# Reshaping a minibinder for a GIY-YIG domain protein

The target is a GIY-YIG domain-containing protein from Flavobacteriales.

Target sequence: MDDYLVEFDDYKEFTVGEFIEILRRKKGRHLNDLKVKDLTYFNNQLITPGHGVYIFKEDDAIILVGKARNVSFTERIAKHLDIRPDAWFNRLMYVKSRQILGDNFKTTLDKTESFKEASLYAFEHYSLILINMENAKQIDQFESILRGTANPLNKYKTKTYSKNLVLKEI

Starting binder sequence: MLSDEEFLEQVLEEAKDPHPARQLYLRLTVADRFGDGVDPEIREALEEVLSNPDDTAEEFRRKLREFKEFVVKRE

The predicted pose of the binder on its target:
């Protein structure tokens, strides 16, 4: 049931590399199975859950890394699922649409269909992991580290980090 | 900045698209907009809108119309 929730503090003694391998092997919550209550922790009541770093995965591949620092996971994940091409913060749909269109991406004027295809693909193939964290600076740093080491679609072009860094040192 | 009525009218229009990502997105945005409120009657009404993940787009839209009327009357 909690195959998509991770407490960052439980892994303080692990290196970044070790933690990435744990994340790659975790099932996560498949998007077809994702419900509102999975992003809002409640006991018969709706509550906005915590903060941290989230990842979208396809099998063992980390596809996209993001953070919910000043806003909740609920708000951030919702924005990623917006299939409108002009939406703000729908990076998951955008990066997948770019893959679908390939060389045609820059010359395609109406991307609406590719964003719909991206969402169908994501719902069929992607899963979600939420990494609960409380410290805002730690959230920023860890999100950057994952983008620089886990090879997601939103990786940094040139910035990298050591996989030997131990999580407690972040 | 949208009022609650304007926001819900926009969601109702967008909810006509039965695409699963659109449907999940809209439910999440409604939950985020109204879920942290202090009014227990709004929270109870919101739970009715969002409690059944198997609702069709039309069932969701019906519940959301009722929620909108409830919210607007309380202004």
């Amino acid at each position: 049931m909690d195959d998509y929730l991770v407490e960052f503090d439980d892994y303080k003694e692990f290196t970044v590399g070790e933690f990435i391998e744990i994340l790659r092997r975790k099932k996560g919550r498949h998007l077809n199975d994702l419900k509102v209550k999975d992003l809002t922790y409640f006991n018969n009541q709706l509550i906005t859950p915590g903060h941290g770093v989230y990842i979208f995965k396809e099998d063992d591949a980390i596809i996209l890394v993001g953070k919910a620092r000043n806003v909740s996971f609920t708000e951030r994940i919702a924005k990623h699922l917006d299939i409108r091409p002009d939406a703000w913060f729908n990076r998951l749909m955008y990066v997948k649409s770019r893959q679908i269109l390939g060389d045609n991406f820059k010359t395609t004027l109406d991307k609406t269909e590719s964003f719909k295809e991206a969402s169908l693909y994501a719902f069929e193939h992607y899963s979600l992991i939420l990494i609960n964290m409380e410290n805002a600076k730690q959230i920023d740093q860890f999100e950057s580290i994952l983008r620089g080491t886990a090879n997601p679609l939103n990786k940094y072009k040139t910035k990298t980090y050591s996989k030997n860094l131990v999580l407690k040192e972040i | 900045m949208l009022s609650d009525e304007e926001f819900l009218e926009q969601v109702l229009e967008e909810a006509k698209d039965p695409h699963p990502a659109r449907q999940l997105y809209l439910r999440l945005t409604v939950a985020d907009r109204f879920g942290d409120g202090v009014d227990p009657e709004i929270r109870e009404a919101l739970e009715e809108v969002l409690s059944n993940p198997d609702d069709t787009a039309e069932e969701f839209r019906r519940k959301l119309r009722e929620f909108k009327e409830f919210v607007v009357k309380r202004e």

Every structure here is a computed model, and every effect on binding is predicted from such models rather than measured.

## The binder's second helix and the loop before it

Q: In the binder's second helix, R22 lies against the target's R84, a like charge, while L24 nestles among the target's L34, L81 and F123. Is the R22L/L24F mutant predicted to strengthen or weaken binding?

A: Predicted to weaken it. The mutant finds no reliable placement on the target. Phenylalanine may be too bulky for the leucine's niche, but neither swap is tested alone. The starting design remains the template, the best design so far, on which each mutant is built.

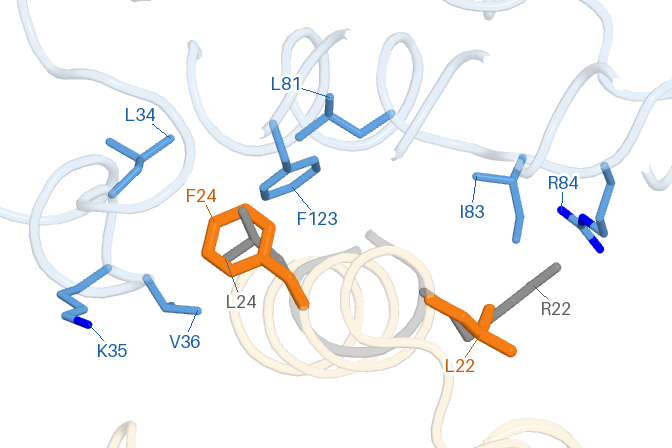
R22L/L24F near the target's L34, L81, R84 and F123, with old side chains gray, new ones orange and target residues blue. Dashes in these pictures mark polar contacts in a single prediction; a bond that most other predictions lack is treated as absent in the text.

Q: The binder's Y25 touches the target's A78, L81 and D82 and hydrogen-bonds to D82 and R84. Its loop residue P53 touches the target's K35. Say we introduce Y25R/P53T: gain, loss or no real change in predicted binding?

A: No real change, so the template stays. R25 keeps the packing but loses both hydrogen bonds and brings positive charge near the target's R84, whose salt bridge to the binder's E14 disappears. T53 adds a hydrogen bond to the target's K35, which may offset these losses.

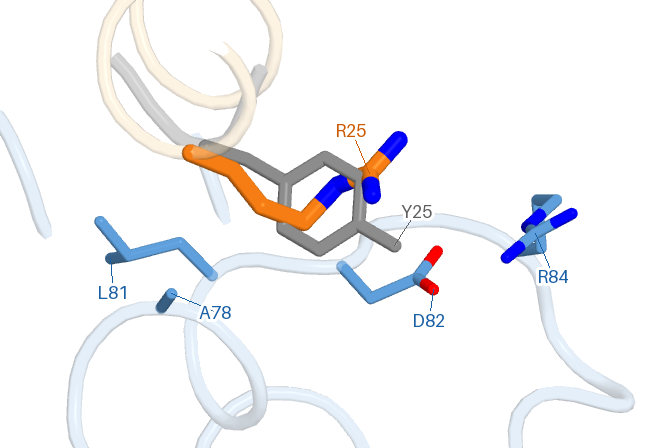
Y25R beside the target's A78, L81, D82 and R84.

Q: The binder's R22 neighbours the target's R84, and its L28 rests on the target's V36, L39 and A78. So, R22K/L28G: good idea or bad idea for binding?

A: Bad idea; predicted binding drops, and no dependable complex emerges. Glycine removes a hydrophobic side chain and tends to loosen helices, making it the likelier cause, though the lysine may contribute.

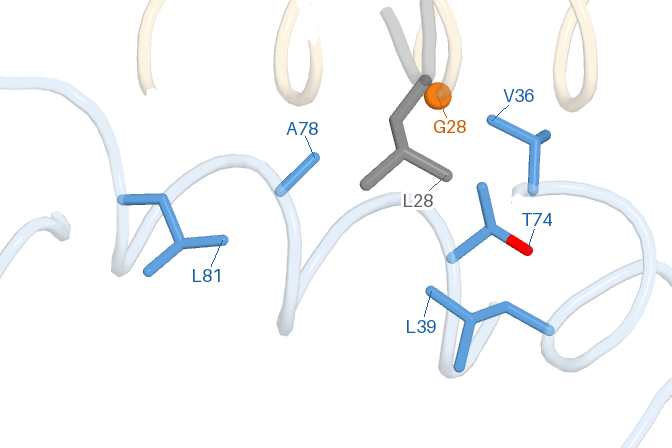
L28G near the target's V36, L39 and A78.

Q: The binder's loop residue H19 hydrogen-bonds to the target's S119 and touches L120 beside it, while the binder's R22 still faces the target's R84. Could H19F/R22T give a tighter hold?

A: Yes, a tighter hold is predicted, and this mutant becomes the template. F19 settles against the target's I83, K116 and L120, while T22 only grazes that I83. Added hydrophobic packing and relief of charge repulsion are both plausible reasons, and they cannot be separated here.

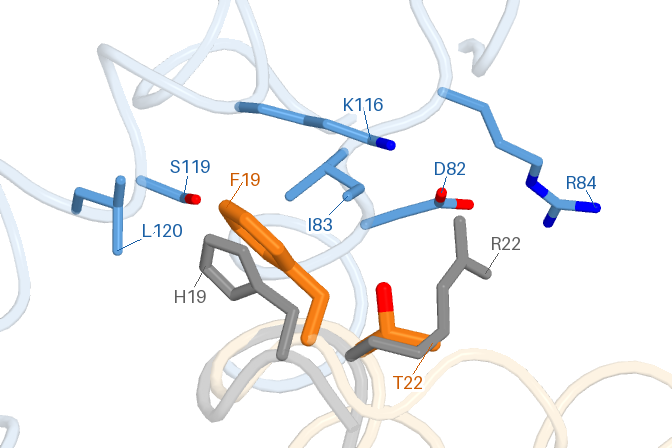
H19F/R22T with the target's I83, R84, K116, S119 and L120.

Q: The binder's T29, further along the second helix, just brushes the target's A78. Is T29L predicted to strengthen or weaken binding?

A: Neither; predicted binding stays about the same, and the template keeps threonine. Leucine also only skims that alanine. Elsewhere, the second helix gains contacts with the target's V36, T74 and D82 while the third loses some with the target's F42, perhaps an even trade.

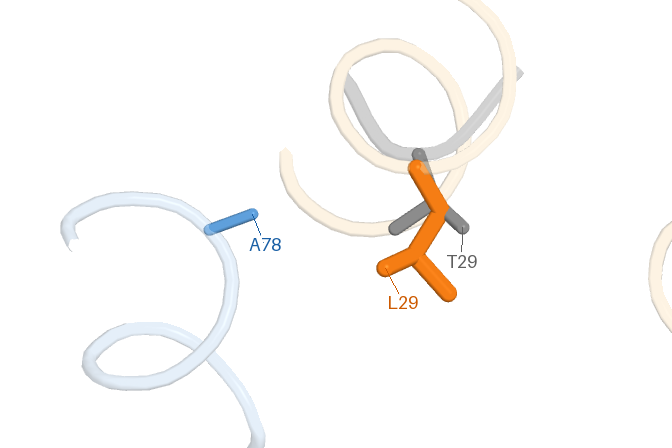
T29L next to the target's A78.

## The target's hydrophobic patch and its charged rim

Q: The binder's A21 touches the target's F123, and its L24 touches the target's L34, L81 and F123. Say we build in A21L/L24A: gain, loss or no real change?

A: A large predicted loss, with no trustworthy bound arrangement. Leucine may crowd position 21, alanine may leave a hollow at 24, or both.

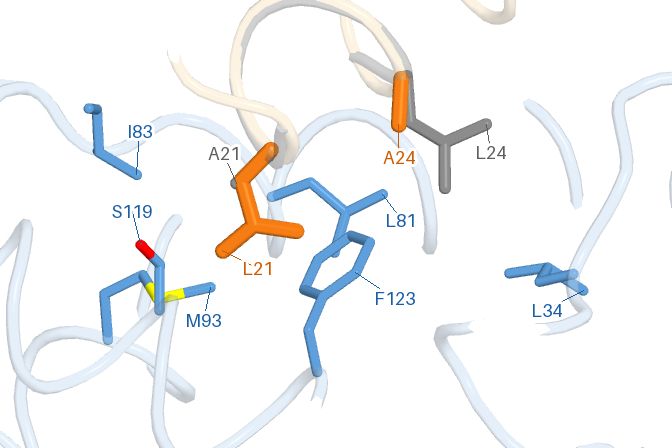
A21L/L24A laid onto the template's pose, near the target's L34, L81 and F123.

Q: The binder's L28 sits on the target's V36, L39 and A78, and L50 in its third helix meets the target's F42. Is L28R/L50M a good or bad idea?

A: Bad idea; computed binding falls sharply, and the binder's position becomes uncertain. Methionine is a mild replacement for leucine, so suspicion falls mainly on pushing arginine's charge into a nonpolar patch.

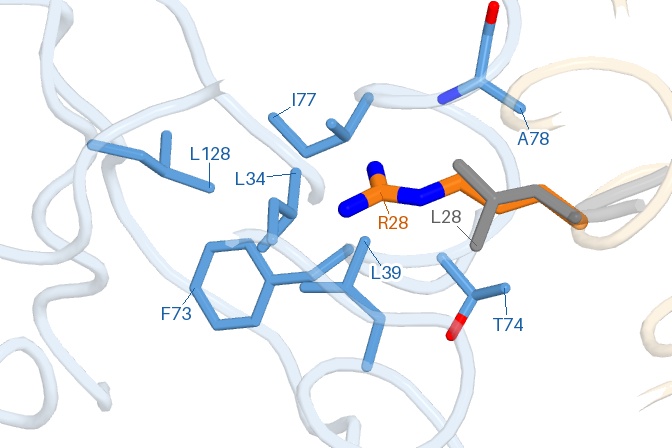
L28R overlaid on the template's pose, among the target's L34, L39, T74 and A78.

Q: In the current template, Y25 lies along the target's A78, L81 and D82 and hydrogen-bonds to the target's R84. Could Y25R alone tighten the hold?

A: Yes, the predicted hold is far tighter, and this becomes the template. R25 keeps the same packing partners, despite the like charge of the target's R84. The binder's R27 now reaches the target's V36, and its L28 the target's T74.

Attraction to the target's acidic D82 may help. The earlier mutant containing this swap also carried H19, R22 and T53, so context appears to matter: perhaps arginine pays off here only once the binder's nearby R22 is gone.

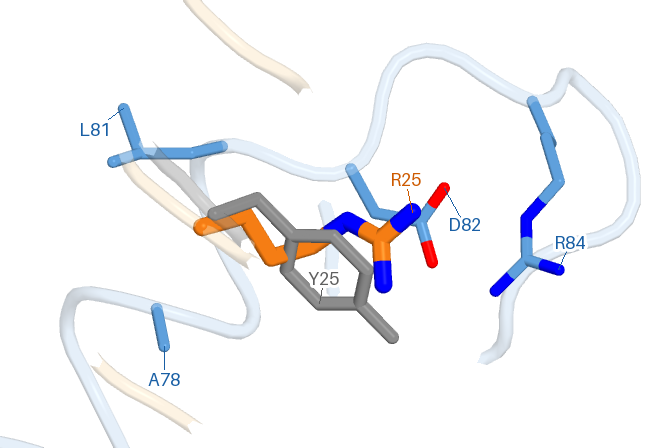
Y25R with the target's A78, L81, D82 and R84.

Q: The binder's L24 contacts the target's L34, L81 and F123, while D32 on the same helix sits near a like charge, the target's E75. Should we expect L24D/D32S to strengthen or weaken binding?

A: It is predicted to weaken binding greatly, leaving no convincing complex. Burying aspartate among hydrophobic side chains probably costs more than serine could recover by easing repulsion.

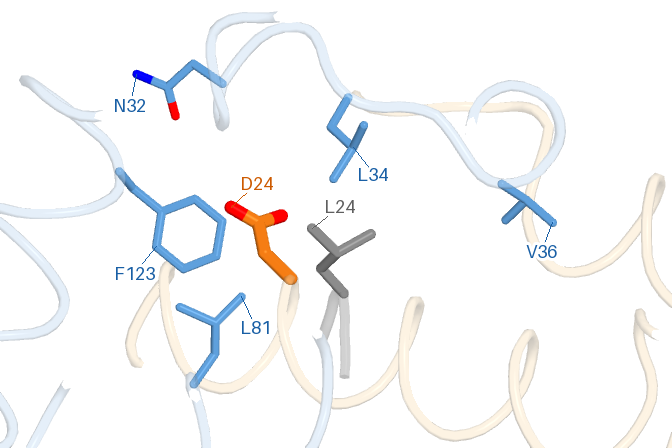
L24D among the target's L34, V36, L81 and F123.

Q: The binder's L24 occupies that same niche, and R43 in its third helix scarcely reaches the target's N43. Suppose we make L24I/R43G: gain, loss or no real change?

A: A predicted loss. I24 still touches the target's L81 and F123 but misses L34, and G43 makes no lasting contact. The niche may need leucine's shape as well as its greasiness, although glycine could also unsettle the third helix.

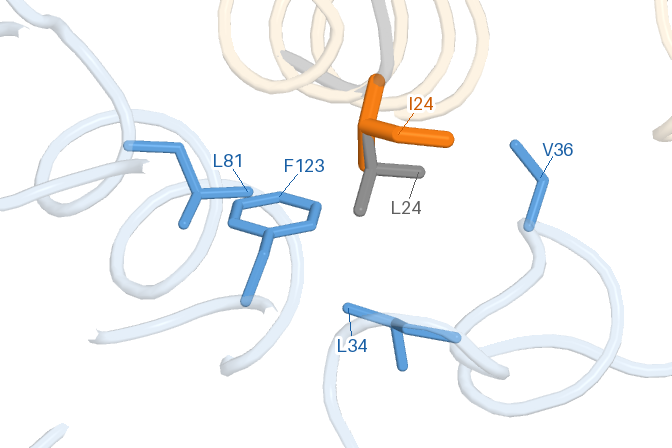
L24I beside the target's L34, L81 and F123.

Q: E14 in the binder's first helix forms a salt bridge with the target's R84, and the binder's L24 spans the target's L34, L81 and F123. How about E14Y/L24G: good idea or bad?

A: Bad idea; predicted affinity plunges, and the model offers no credible placement. The swaps remove both a charge partner and a hydrophobic anchor, and either could matter.

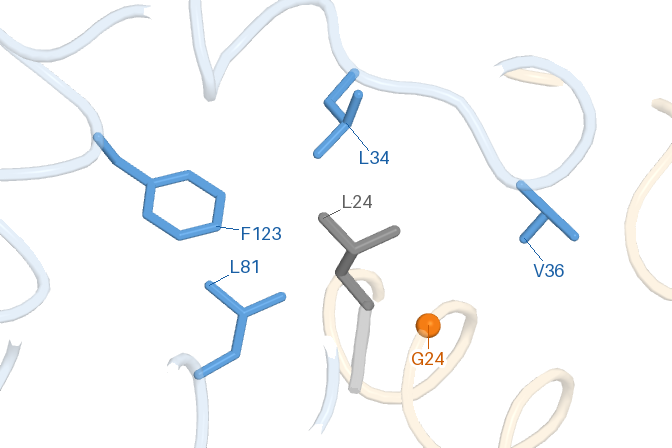
L24G superimposed on the template's pose, near the target's L34, L81 and F123.

Q: The binder's R25 runs along the target's A78, L81 and D82, close to R84, and its D32 lies near the target's E75. Could R25Y/D32N give a firmer grip?

A: No, the modelled grip is looser. Y25 retains the packing, and the binder's new N32 touches the target's E75. Since Y25R helps on its own in this background, undoing it is the likely cause.

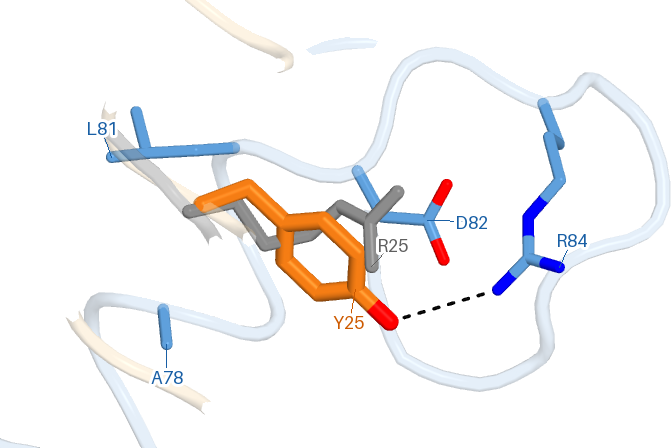
R25Y against the target's A78, L81, D82 and R84.

## The third helix and the edges of the interface

Q: P20, at the start of the binder's second helix, touches the target's F123, and the binder's L50 touches the target's F42. Is P20Q/L50V predicted to strengthen or weaken binding?

A: Predicted to strengthen it, and both swaps enter the template. Q20 keeps the contact with the target's F123 and adds a hydrogen bond to its N32, while V50 meets the target's V36. These gains seem to outweigh the binder's L46 and P53 parting from the target's F42 and K35, though neither swap can claim the credit alone.

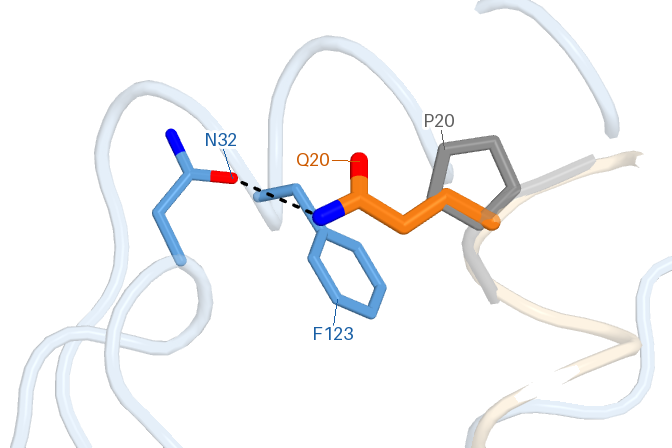
P20Q with the target's N32 and F123.

Q: The binder's V38, in the loop before the third helix, has no regular partner on the target. Say we swap in V38T: gain, loss or no real change?

A: No real change is predicted, and the template stands. Threonine finds no partner either, which probably explains the result.

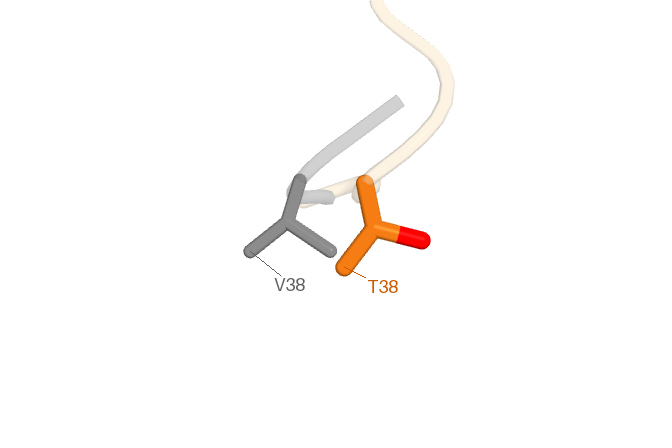
V38T, with no target residue close enough to draw.

Q: I42 in the binder's third helix makes no consistent contact with the target. Is I42V a good idea or a bad one?

A: Neither, really. Predicted binding holds steady, and the swap is left behind. Valine also stays clear of the target, so the lost carbon appears unimportant to the interface.

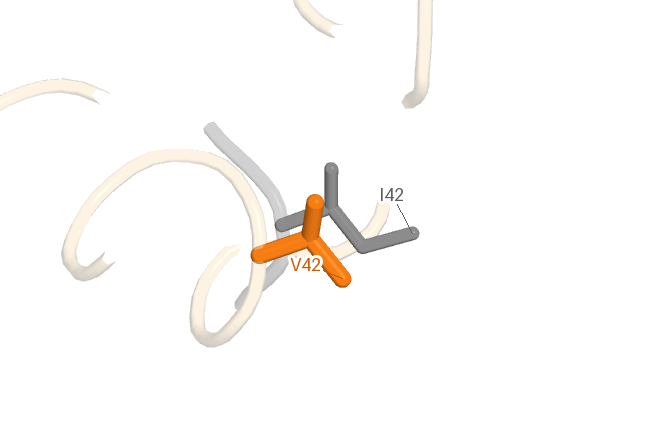
I42V, with no target residue within drawing range.

Q: The binder's D32 now hydrogen-bonds to the target's S72 and touches its T74, near its E75. Could D32E tighten the hold?

A: No, the predicted hold stays similar, and aspartate remains. Glutamate keeps the hydrogen bond and the like-charge neighbour but loses the touch on the target's T74, suggesting that extra length offers little.

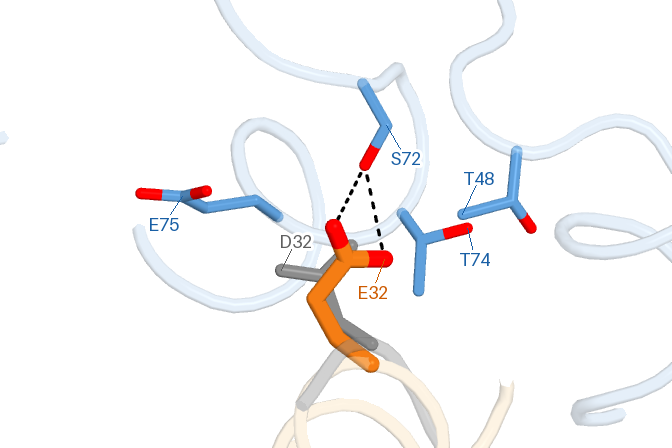
D32E near the target's S72, T74 and E75.

Q: E48 in the binder's third helix has no stable contact with the target. Is E48R expected to strengthen or weaken binding?

A: Neither; predicted binding is about the same, and the template is unchanged. Arginine does not engage the target either, so the reversed charge is probably too remote to matter.

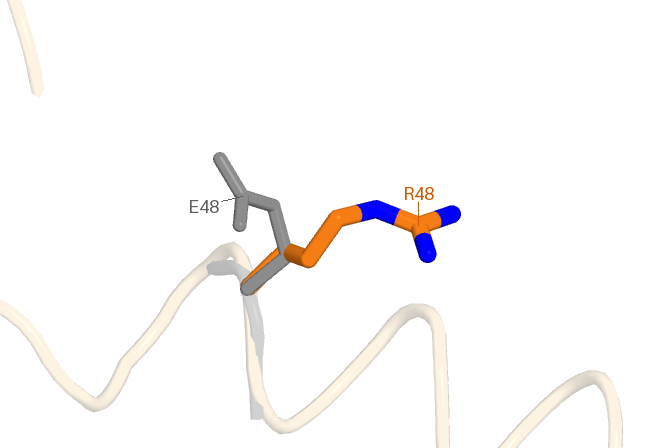
E48R, with no target residue near enough to show.

## What the target wants from a binder

The best design carries H19F/P20Q/R22T/Y25R/L50V. Its interface is modelled with confidence, and it is predicted to bind far better than the starting design.

Final binder sequence: MLSDEEFLEQVLEEAKDPFQATQLRLRLTVADRFGDGVDPEIREALEEVVSNPDDTAEEFRRKLREFKEFVVKRE

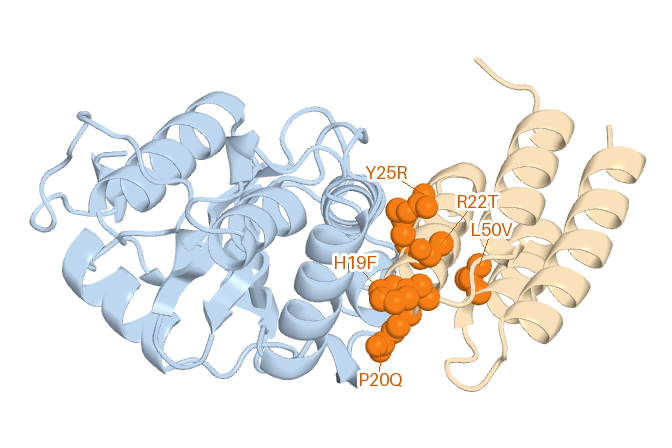
The whole final complex, with the target pale blue, the binder pale orange and side chains that differ from the start as orange spheres.

The predictions favor a helix with leucines at binder positions 24 and 28, the first against the target's L34, L81 and F123, the second against its V36, L39, T74 and A78. The binder's small A21 sits alongside. The clearest single gain is arginine at binder position 25, seen with F19 and T22 already present; in the final model it forms a salt bridge with the target's D82.

Around this core, the favored binder has an aromatic ring at 19, a small neutral residue at 22, a hydrogen-bonding glutamine at 20 and valine at 50, though these are supported only as pairs. Its acidic E14, D32 and E47 pair with the target's R84, S72 and Y41 respectively, and glutamate serves about as well at binder position 32. The swaps tried at binder positions 29, 38, 42 and 48 make little predicted difference.

Above all, the predictions argue against shrinking, charging or reshaping the two central leucines. Each such swap comes with a second one, but every mutant that alters the binder's L24 or L28 is predicted to bind more weakly.